A minibinder against a tick MD-2-related lipid-recognition protein

The target was an MD-2-related lipid-recognition domain-containing protein from Ixodidae, possibly a single domain of it.

Target sequence: MIRFAITVLLLGLALGQRRNIAYEDCGCNAKILSVEIEPCDSDPCVLKRGTTSKIHFTLIADQDSETASLSASIRMFLGFMMPIPGLESNLCKDIIQCPVVKGKTYTGVMEVAVPSFAPSMETSVQIKIVGDKGVSICTKSNVLIE

Starting binder sequence: NEAAGGGTPAQRRERRRQIRELMEIYVIIMERMEALGDSDQELSMRLFELAAQVHEAAVEIEAADNQ

Here is the predicted structure of the unmutated complex.
Amino acid sequence: MIRFAITVLLLGLALGQRRNIAYEDCGCNAKILSVEIEPCDSDPCVLKRGTTSKIHFTLIADQDSETASLSASIRMFLGFMMPIPGLESNLCKDIIQCPVVKGKTYTGVMEVAVPSFAPSMETSVQIKIVGDKGVSICTKSNVLIE
Amino acid sequence: NEAAGGGTPAQRRERRRQIRELMEIYVIIMERMEALGDSDQELSMRLFELAAQVHEAAVEIEAADNQ
């Protein structure tokens, strides 16, 4: 039993391109089972300019909803949040199956390109998902852009 | 103590004015990106690049205040 658990941990470390991230809850009504960034080897995750990262999530839905709208923003100058472009806001298109059913578990993967012009900084990213009945997910996570 | 305030009072006032001007530009960019939403992803990316340039300019000016 102990050897099996150690083996599973070492295999996870060997795949070390994928990391569970710390986040601040800013208004979640859904339950987050996991959020992981790939690649990520540290806390905060280092996101390299000109590369693409994958965000893997698993959550339990808080509401029945025909829609699921994603918005993302990054803290920049004087703490202002700037919208992050290039993301598909309609999660129902290719990321999750809609309609969303309250209490059901949803797993998805989002790809995020880090543009080569992004400033080098440690900052925070806010992610919101909104359904027909209001905010489902609100998280803030620290990242280091290089 | 020069380290506490960087430069003369006139220089610090000028840097604060420059920061306010950059903030006004930043807000305009943000408002345009919000108005576009998903309707023009290519323009939104170009506007985001301008915002990054405003950010870097502001950081450079603030670094002079803290020197």

Every structure here came from a model, and every effect on binding was predicted from those modelled interfaces rather than measured.

Variant 1. H55V changed the binder's His55, on its second helix, which lay against the target's Met76, Pro119 and Met121 and made a hydrogen bond to the backbone of Phe77. The calculation strongly disfavored the mutation, and the starting binder remained the working design. The complex could no longer be modelled reliably. Valine is short and its side chain cannot form hydrogen bonds, so it probably gave up both the packing and the polar anchor.

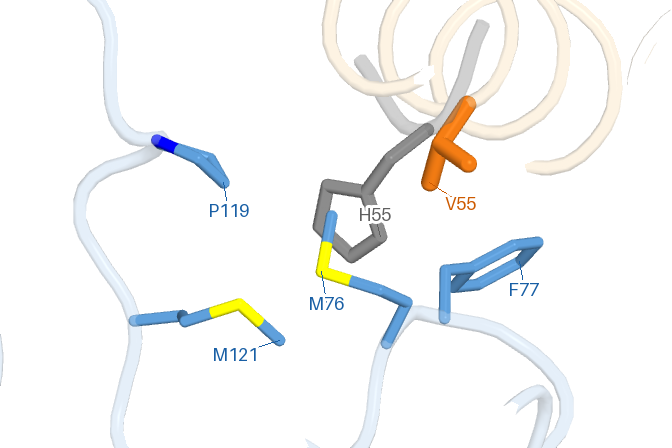
H55V with the target's Met76, Phe77, Pro119 and Met121, showing the old side chain in gray, the new one in orange and target residues in blue. These views use one predicted model apiece and draw its polar contacts as dashes; some don't hold up in repeat predictions, and the text doesn't count them.

Variant 2. L22Y/E49Y put a tyrosine on each helix. Leu22, on the first, had touched the target's Phe77, and Glu49, on the second, its Phe117. This variant was predicted to bind far more weakly and was dropped. Again no trustworthy binding arrangement emerged. One or both rings may have been too bulky, but their effects could not be separated.

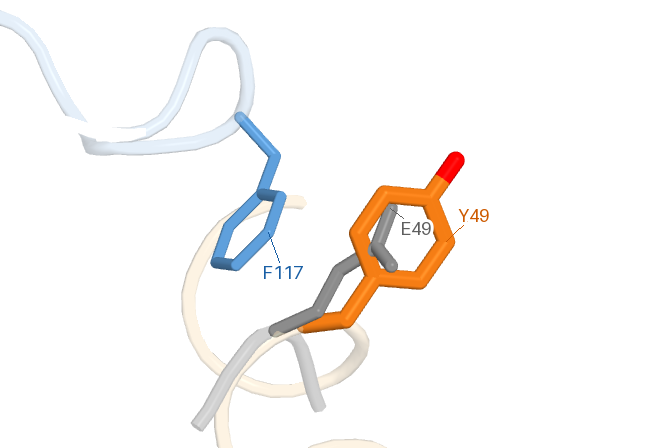
E49Y beside the target's Phe117.

Variant 3. I19A trimmed a first-helix isoleucine that rested on the target's Phe77. Predicted binding was about the same, and the working design kept Ile19. Alanine made no consistent contact and the binder shifted, with its Met30 and Glu31 reaching the target's Phe80 while Met23 left it. The rearrangement may have made up for the lost packing.

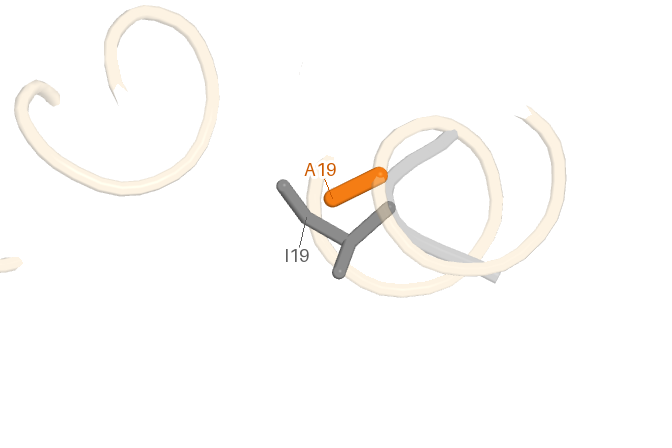
I19A, with the old binder laid onto the new pose and no target residue near enough to be drawn.

Variant 4. A52F/E56M altered two residues a turn apart on the second helix. Ala52 had touched the target's Pro119, while Glu56 only grazed Pro119 and Ser120. The pair was predicted to bind more tightly and entered the working design. Phe52 spread across the target's Ile74, Met76, Phe117, Ala118, Pro119 and Met121, and Met56 settled on Pro119. Filling out this largely nonpolar patch was the likely benefit, though neither mutation was tried alone.

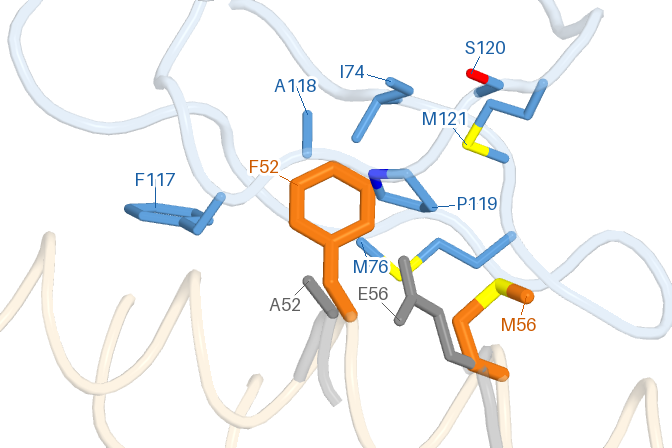
A52F/E56M with the target's Ile74, Met76, Phe117, Ala118, Pro119, Ser120 and Met121.

Variant 5. M56Y replaced the new methionine, which lay on the target's Pro119. The result was expected to be a much weaker binder, so Met56 stayed. Tyrosine still reached Pro119, but the binder's Phe52 and His55 both lost touch with the target's Met121. A rigid ring may have disturbed its neighbors where a flexible chain could fit around them.

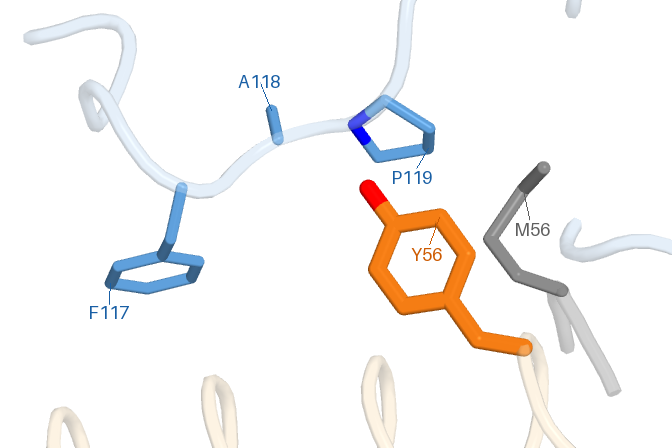
M56Y near the target's Phe117, Ala118 and Pro119.

Variant 6. M30R exchanged a first-helix methionine that contacted the target's Met82 and Pro83. The calculation favored it, and Arg30 was carried forward. Arginine kept both contacts, added Phe80 and formed a hydrogen bond to the backbone of the target's Met81. A long chain with a polar tip plausibly suited the edge of a strand, where greasy side chains lie beside exposed backbone.

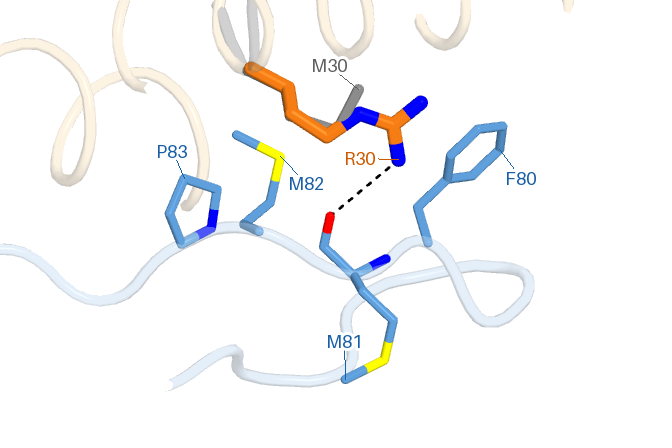
M30R with the target's Phe80, Met81, Met82 and Pro83.

Variant 7. E62D shortened a glutamate late in the second helix that touched the target's Phe77. The prediction hardly moved, and the mutation was not kept. Aspartate preserved the charge and still reached Phe77, so the extra carbon apparently mattered little.

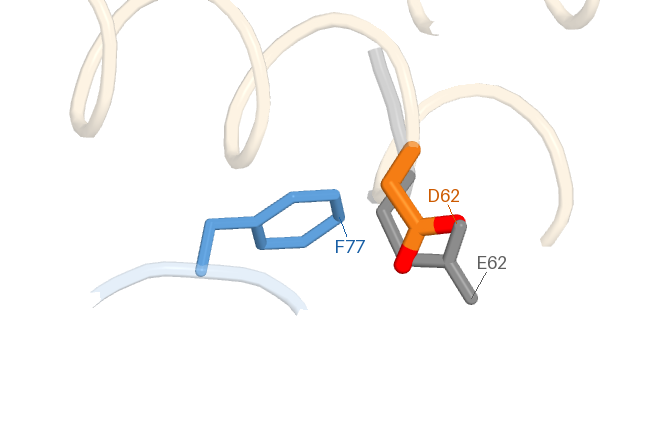
E62D beside the target's Phe77.

Variant 8. R30E reversed the charge of the binder's Arg30, which lay along the target's Phe80, Met82 and Pro83 and bonded to the Met81 backbone. The variant was predicted to bind about as well, and arginine stayed. Glutamate kept only Met82 and Pro83, while the binder's Glu34 gained a contact with Pro83. Neither the positive charge nor the hydrogen bond was therefore essential in the model. Arginine's advantage over methionine may have come more from being polar at this edge.

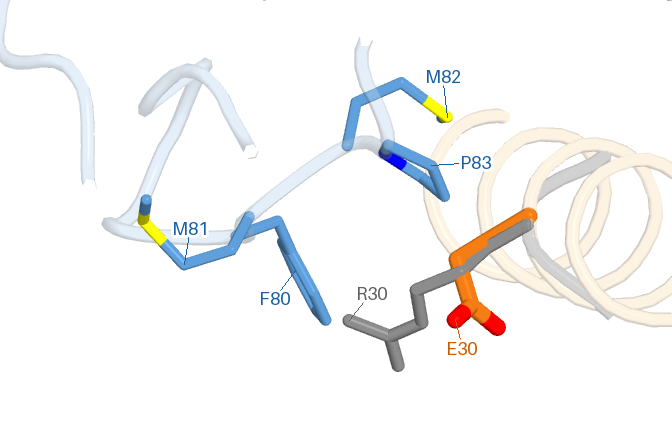
R30E with the target's Phe80, Met81, Met82 and Pro83.

Variant 9. E34R/E49R turned two binder glutamates into arginines. Glu34, on the first helix, barely reached the target's Pro83, and Glu49 leaned on Phe117. The calculation was indifferent to the pair, which was set aside. Both arginines made the same contacts as before, and with no charged partner among them, the sign of the charge seemed unimportant.

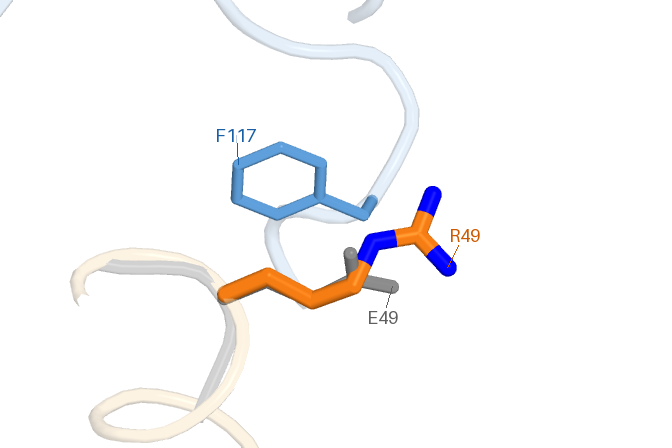
E49R beside the target's Phe117.

Variant 10. Y26F removed the hydroxyl from a first-helix tyrosine that sat against the target's Met76, Phe80 and Met82. This was expected to be a stronger binder, and it became the working design. Phenylalanine touched the same three residues, so the contacts alone did not explain the gain. The hydroxyl had made no hydrogen bond to the target, and holding it among nonpolar side chains may have carried a cost.

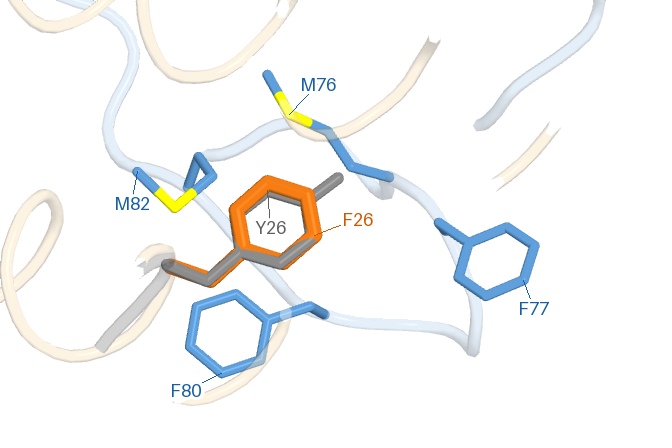
Y26F with the target's Met76, Phe77, Phe80 and Met82.

Variant 11. M23F/A58P changed both helices. Met23 had contacted the target's Leu78 and Phe80, and Ala58 its Phe77. The variant was predicted to bind worse and was discarded. Both new residues kept those partners, but the binder's Val59 and Glu62 came away from Phe77. Proline lacks the backbone hydrogen that a helix needs and may have distorted this stretch, although Phe23 could have shared the blame.

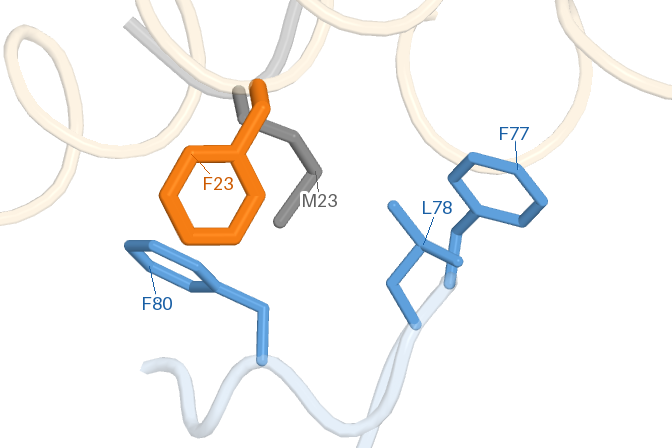
M23F with the target's Phe77, Leu78 and Phe80.

Variant 12. F26V/E49K replaced the binder's Phe26, set against the target's Met76, Phe80 and Met82, and its Glu49, next to Phe117. Weaker binding was predicted, leaving the working design as it was. Valine reached only Phe80, while lysine still touched Phe117. Since variant 9 had tolerated a positive charge at position 49, losing the ring's contacts with the two methionines was the likelier cause.

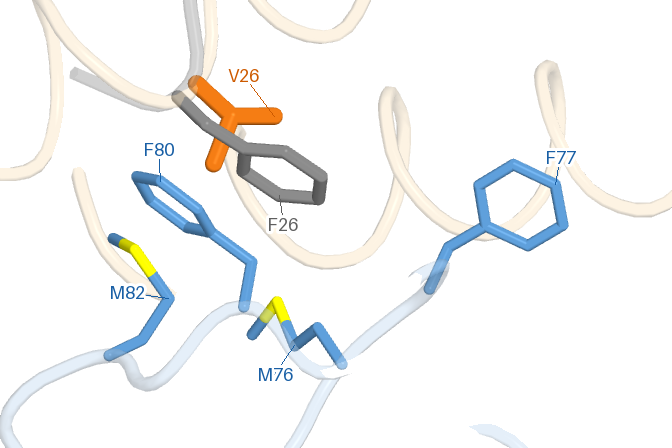
F26V with the target's Met76, Phe77, Phe80 and Met82.

Variant 13. F26W/E62I enlarged that same ring beside the target's Met76, Phe80 and Met82, and replaced the glutamate that touched Phe77. Predicted binding stayed level, and neither mutation was adopted. Tryptophan added the target's Phe77 and Met81, and Ile62 touched Leu78 instead of Phe77. However, the binder's Ile19 left Phe77, and its Val27 and Arg30 left Phe80, so gains and losses may have cancelled.

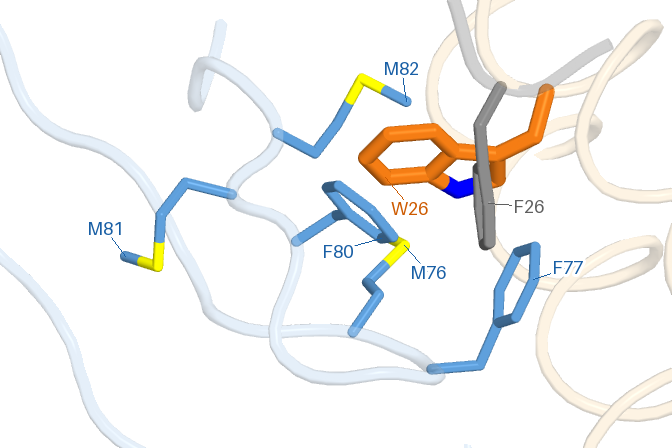
F26W with the target's Met76, Phe77, Phe80, Met81 and Met82.

Variant 14. E34Q/D38E neutralized the binder's Glu34, which brushed the target's Pro83, and lengthened Asp38, a residue in the loop between the helices that hydrogen-bonded to the target's Ser89. The calculation showed no real preference, and the working design stood. Gln34 remained marginal, and Glu38 kept the bond but lay near the like charge of the target's Glu88. Any repulsion there seemed to matter little.

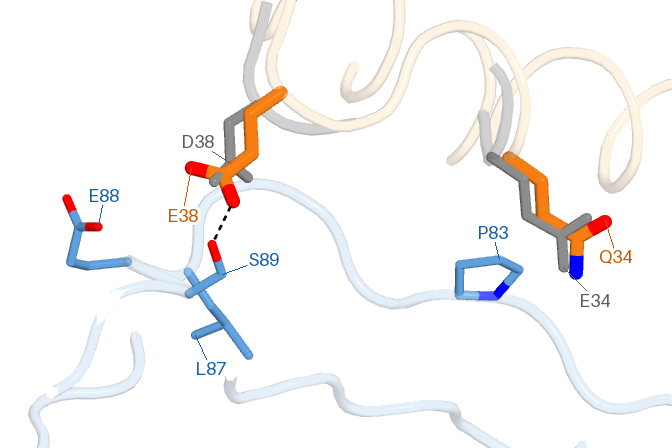
E34Q/D38E with the target's Pro83, Leu87, Glu88 and Ser89.

Variant 15. I19M gave the binder a longer, unbranched side chain where Ile19 met the target's Phe77. It was expected to be neither a stronger nor a weaker binder and was not retained. Methionine reached Leu78 as well. The binder's Met23 and Val54 gained Phe77, while its Val59 and Glu62 lost it and Arg30 left Phe80. As with alanine here, the packing seemed to be redistributed without net benefit.

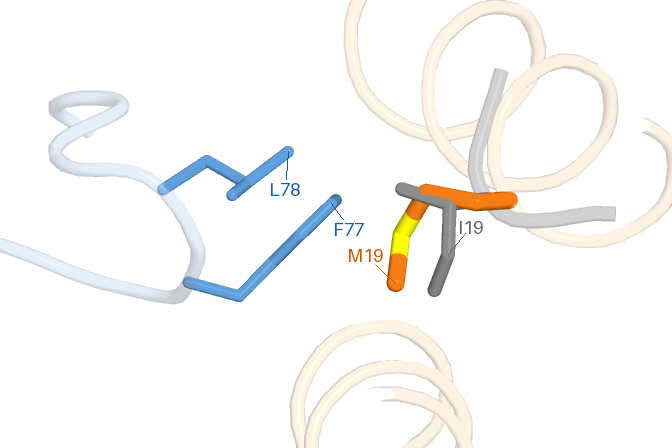
I19M with the target's Phe77 and Leu78.

Variant 16. F26Y/E49T restored the hydroxyl on the ring facing the target's Met76, Phe80 and Met82, and shortened the glutamate beside Phe117. The calculation disfavored this variant, so Phe26 and Glu49 stayed. Both new residues touched the same partners as the old ones. The result agreed with variant 10, which had isolated the preference for phenylalanine over tyrosine, though threonine, a poor helix former, may also have contributed.

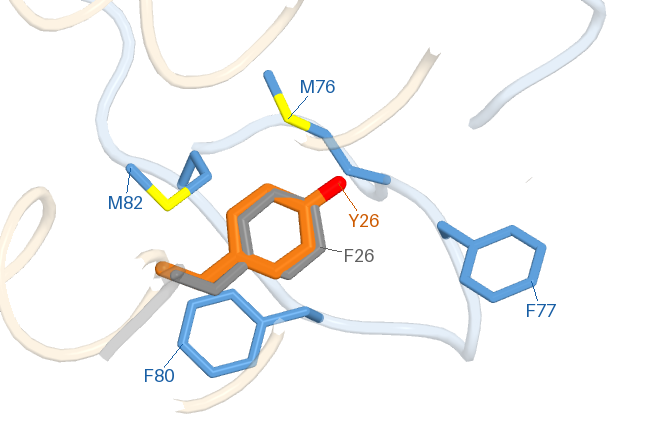
F26Y with the target's Met76, Phe77, Phe80 and Met82.

Variant 17. S44R lengthened a second-helix serine that scarcely touched the target's Pro85. The binder was predicted to hold about as tightly as before, and Ser44 was kept. Arginine did lie against Pro85, but the added contact was probably too peripheral to count.

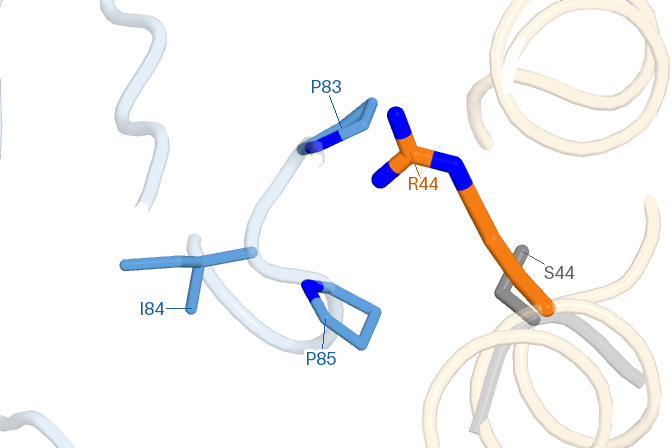
S44R near the target's Pro83, Ile84 and Pro85.

Variant 18. D38A removed the loop carboxylate that hydrogen-bonded to the target's Ser89. Predicted binding was essentially unchanged, and the working design kept its aspartate. Alanine had no lasting contact with the target, suggesting that the bond was worth little, as is common where water can compete.

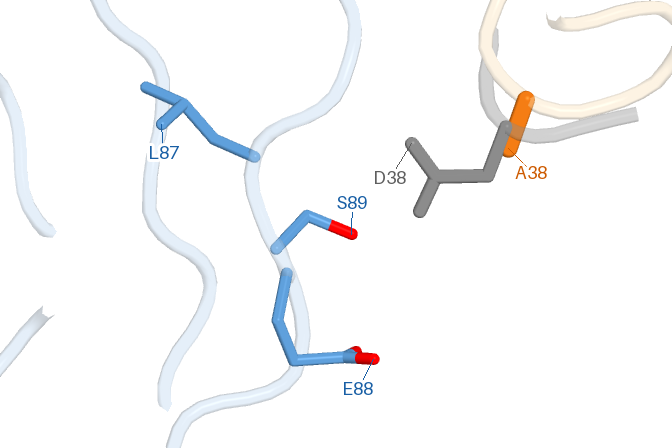
D38A near the target's Leu87, Glu88 and Ser89.

Variant 19. M45I put a branched side chain in place of a second-helix methionine that touched the target's Pro85 and Phe117. The calculation found little to choose between them, and Met45 remained. Isoleucine met both partners, so either nonpolar shape appeared to serve.

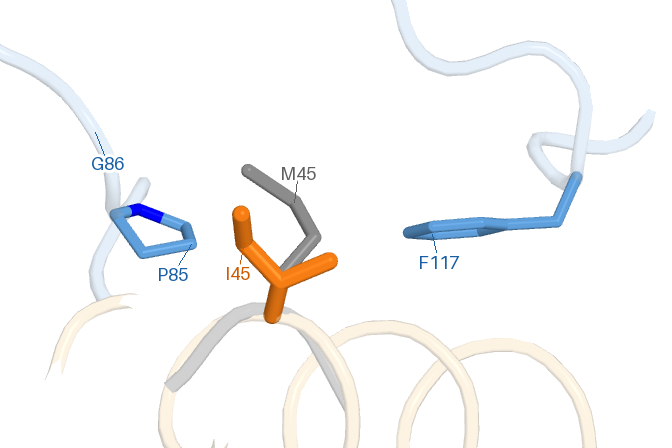
M45I with the target's Pro85, Gly86 and Phe117.

The best design overall was the one reached at variant 10, carrying Y26F/M30R/A52F/E56M. It was predicted to bind far better than the starting binder, and its interface was modelled with confidence.

Final binder sequence: NEAAGGGTPAQRRERRRQIRELMEIFVIIRERMEALGDSDQELSMRLFELAFQVHMAAVEIEAADNQ

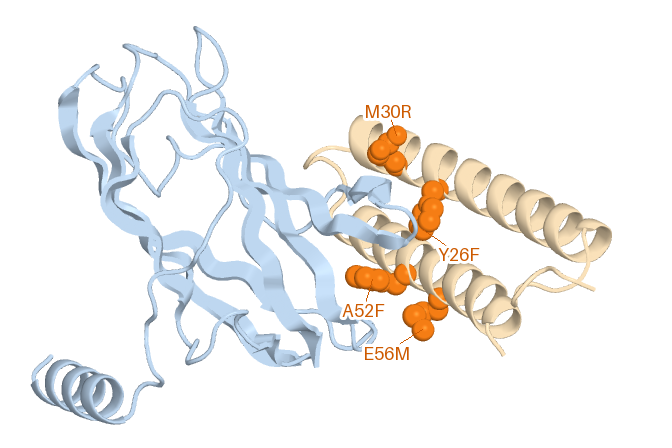
The final complex, with the target in pale blue, the binder in pale orange and the side chains that differ from the start as orange spheres.

Taken together, the predictions favored a binder that covered the target's nonpolar strand residues, especially Met76, Phe77, Phe80 and Met82, and the loop residues around Phe117 and Pro119. At binder position 26 they favored phenylalanine, with tryptophan tolerated in a double mutation. On the second helix they favored phenylalanine at 52 together with flexible methionine at 56, and kept histidine at 55, where it could both pack and bond to the target's Phe77 backbone. Position 30 was best served by a long polar side chain of either charge. The binder's Met23, Met33 and Phe48 also lay in the interface, but none was changed alone.

The predictions were largely indifferent to the mutations tried at binder positions 19, 34, 38, 44, 45 and 62, and extra contacts or charge changes there brought no clear gain. They argued most strongly against valine at 55, tyrosine at 56 and the pair of tyrosines at 22 and 49. They also disfavored tyrosine at 26 and, with less certainty about the cause, valine at 26 and proline at 58. What the calculation favored was close, well-fitted nonpolar packing at the center, with polar side chains where the target exposed its backbone.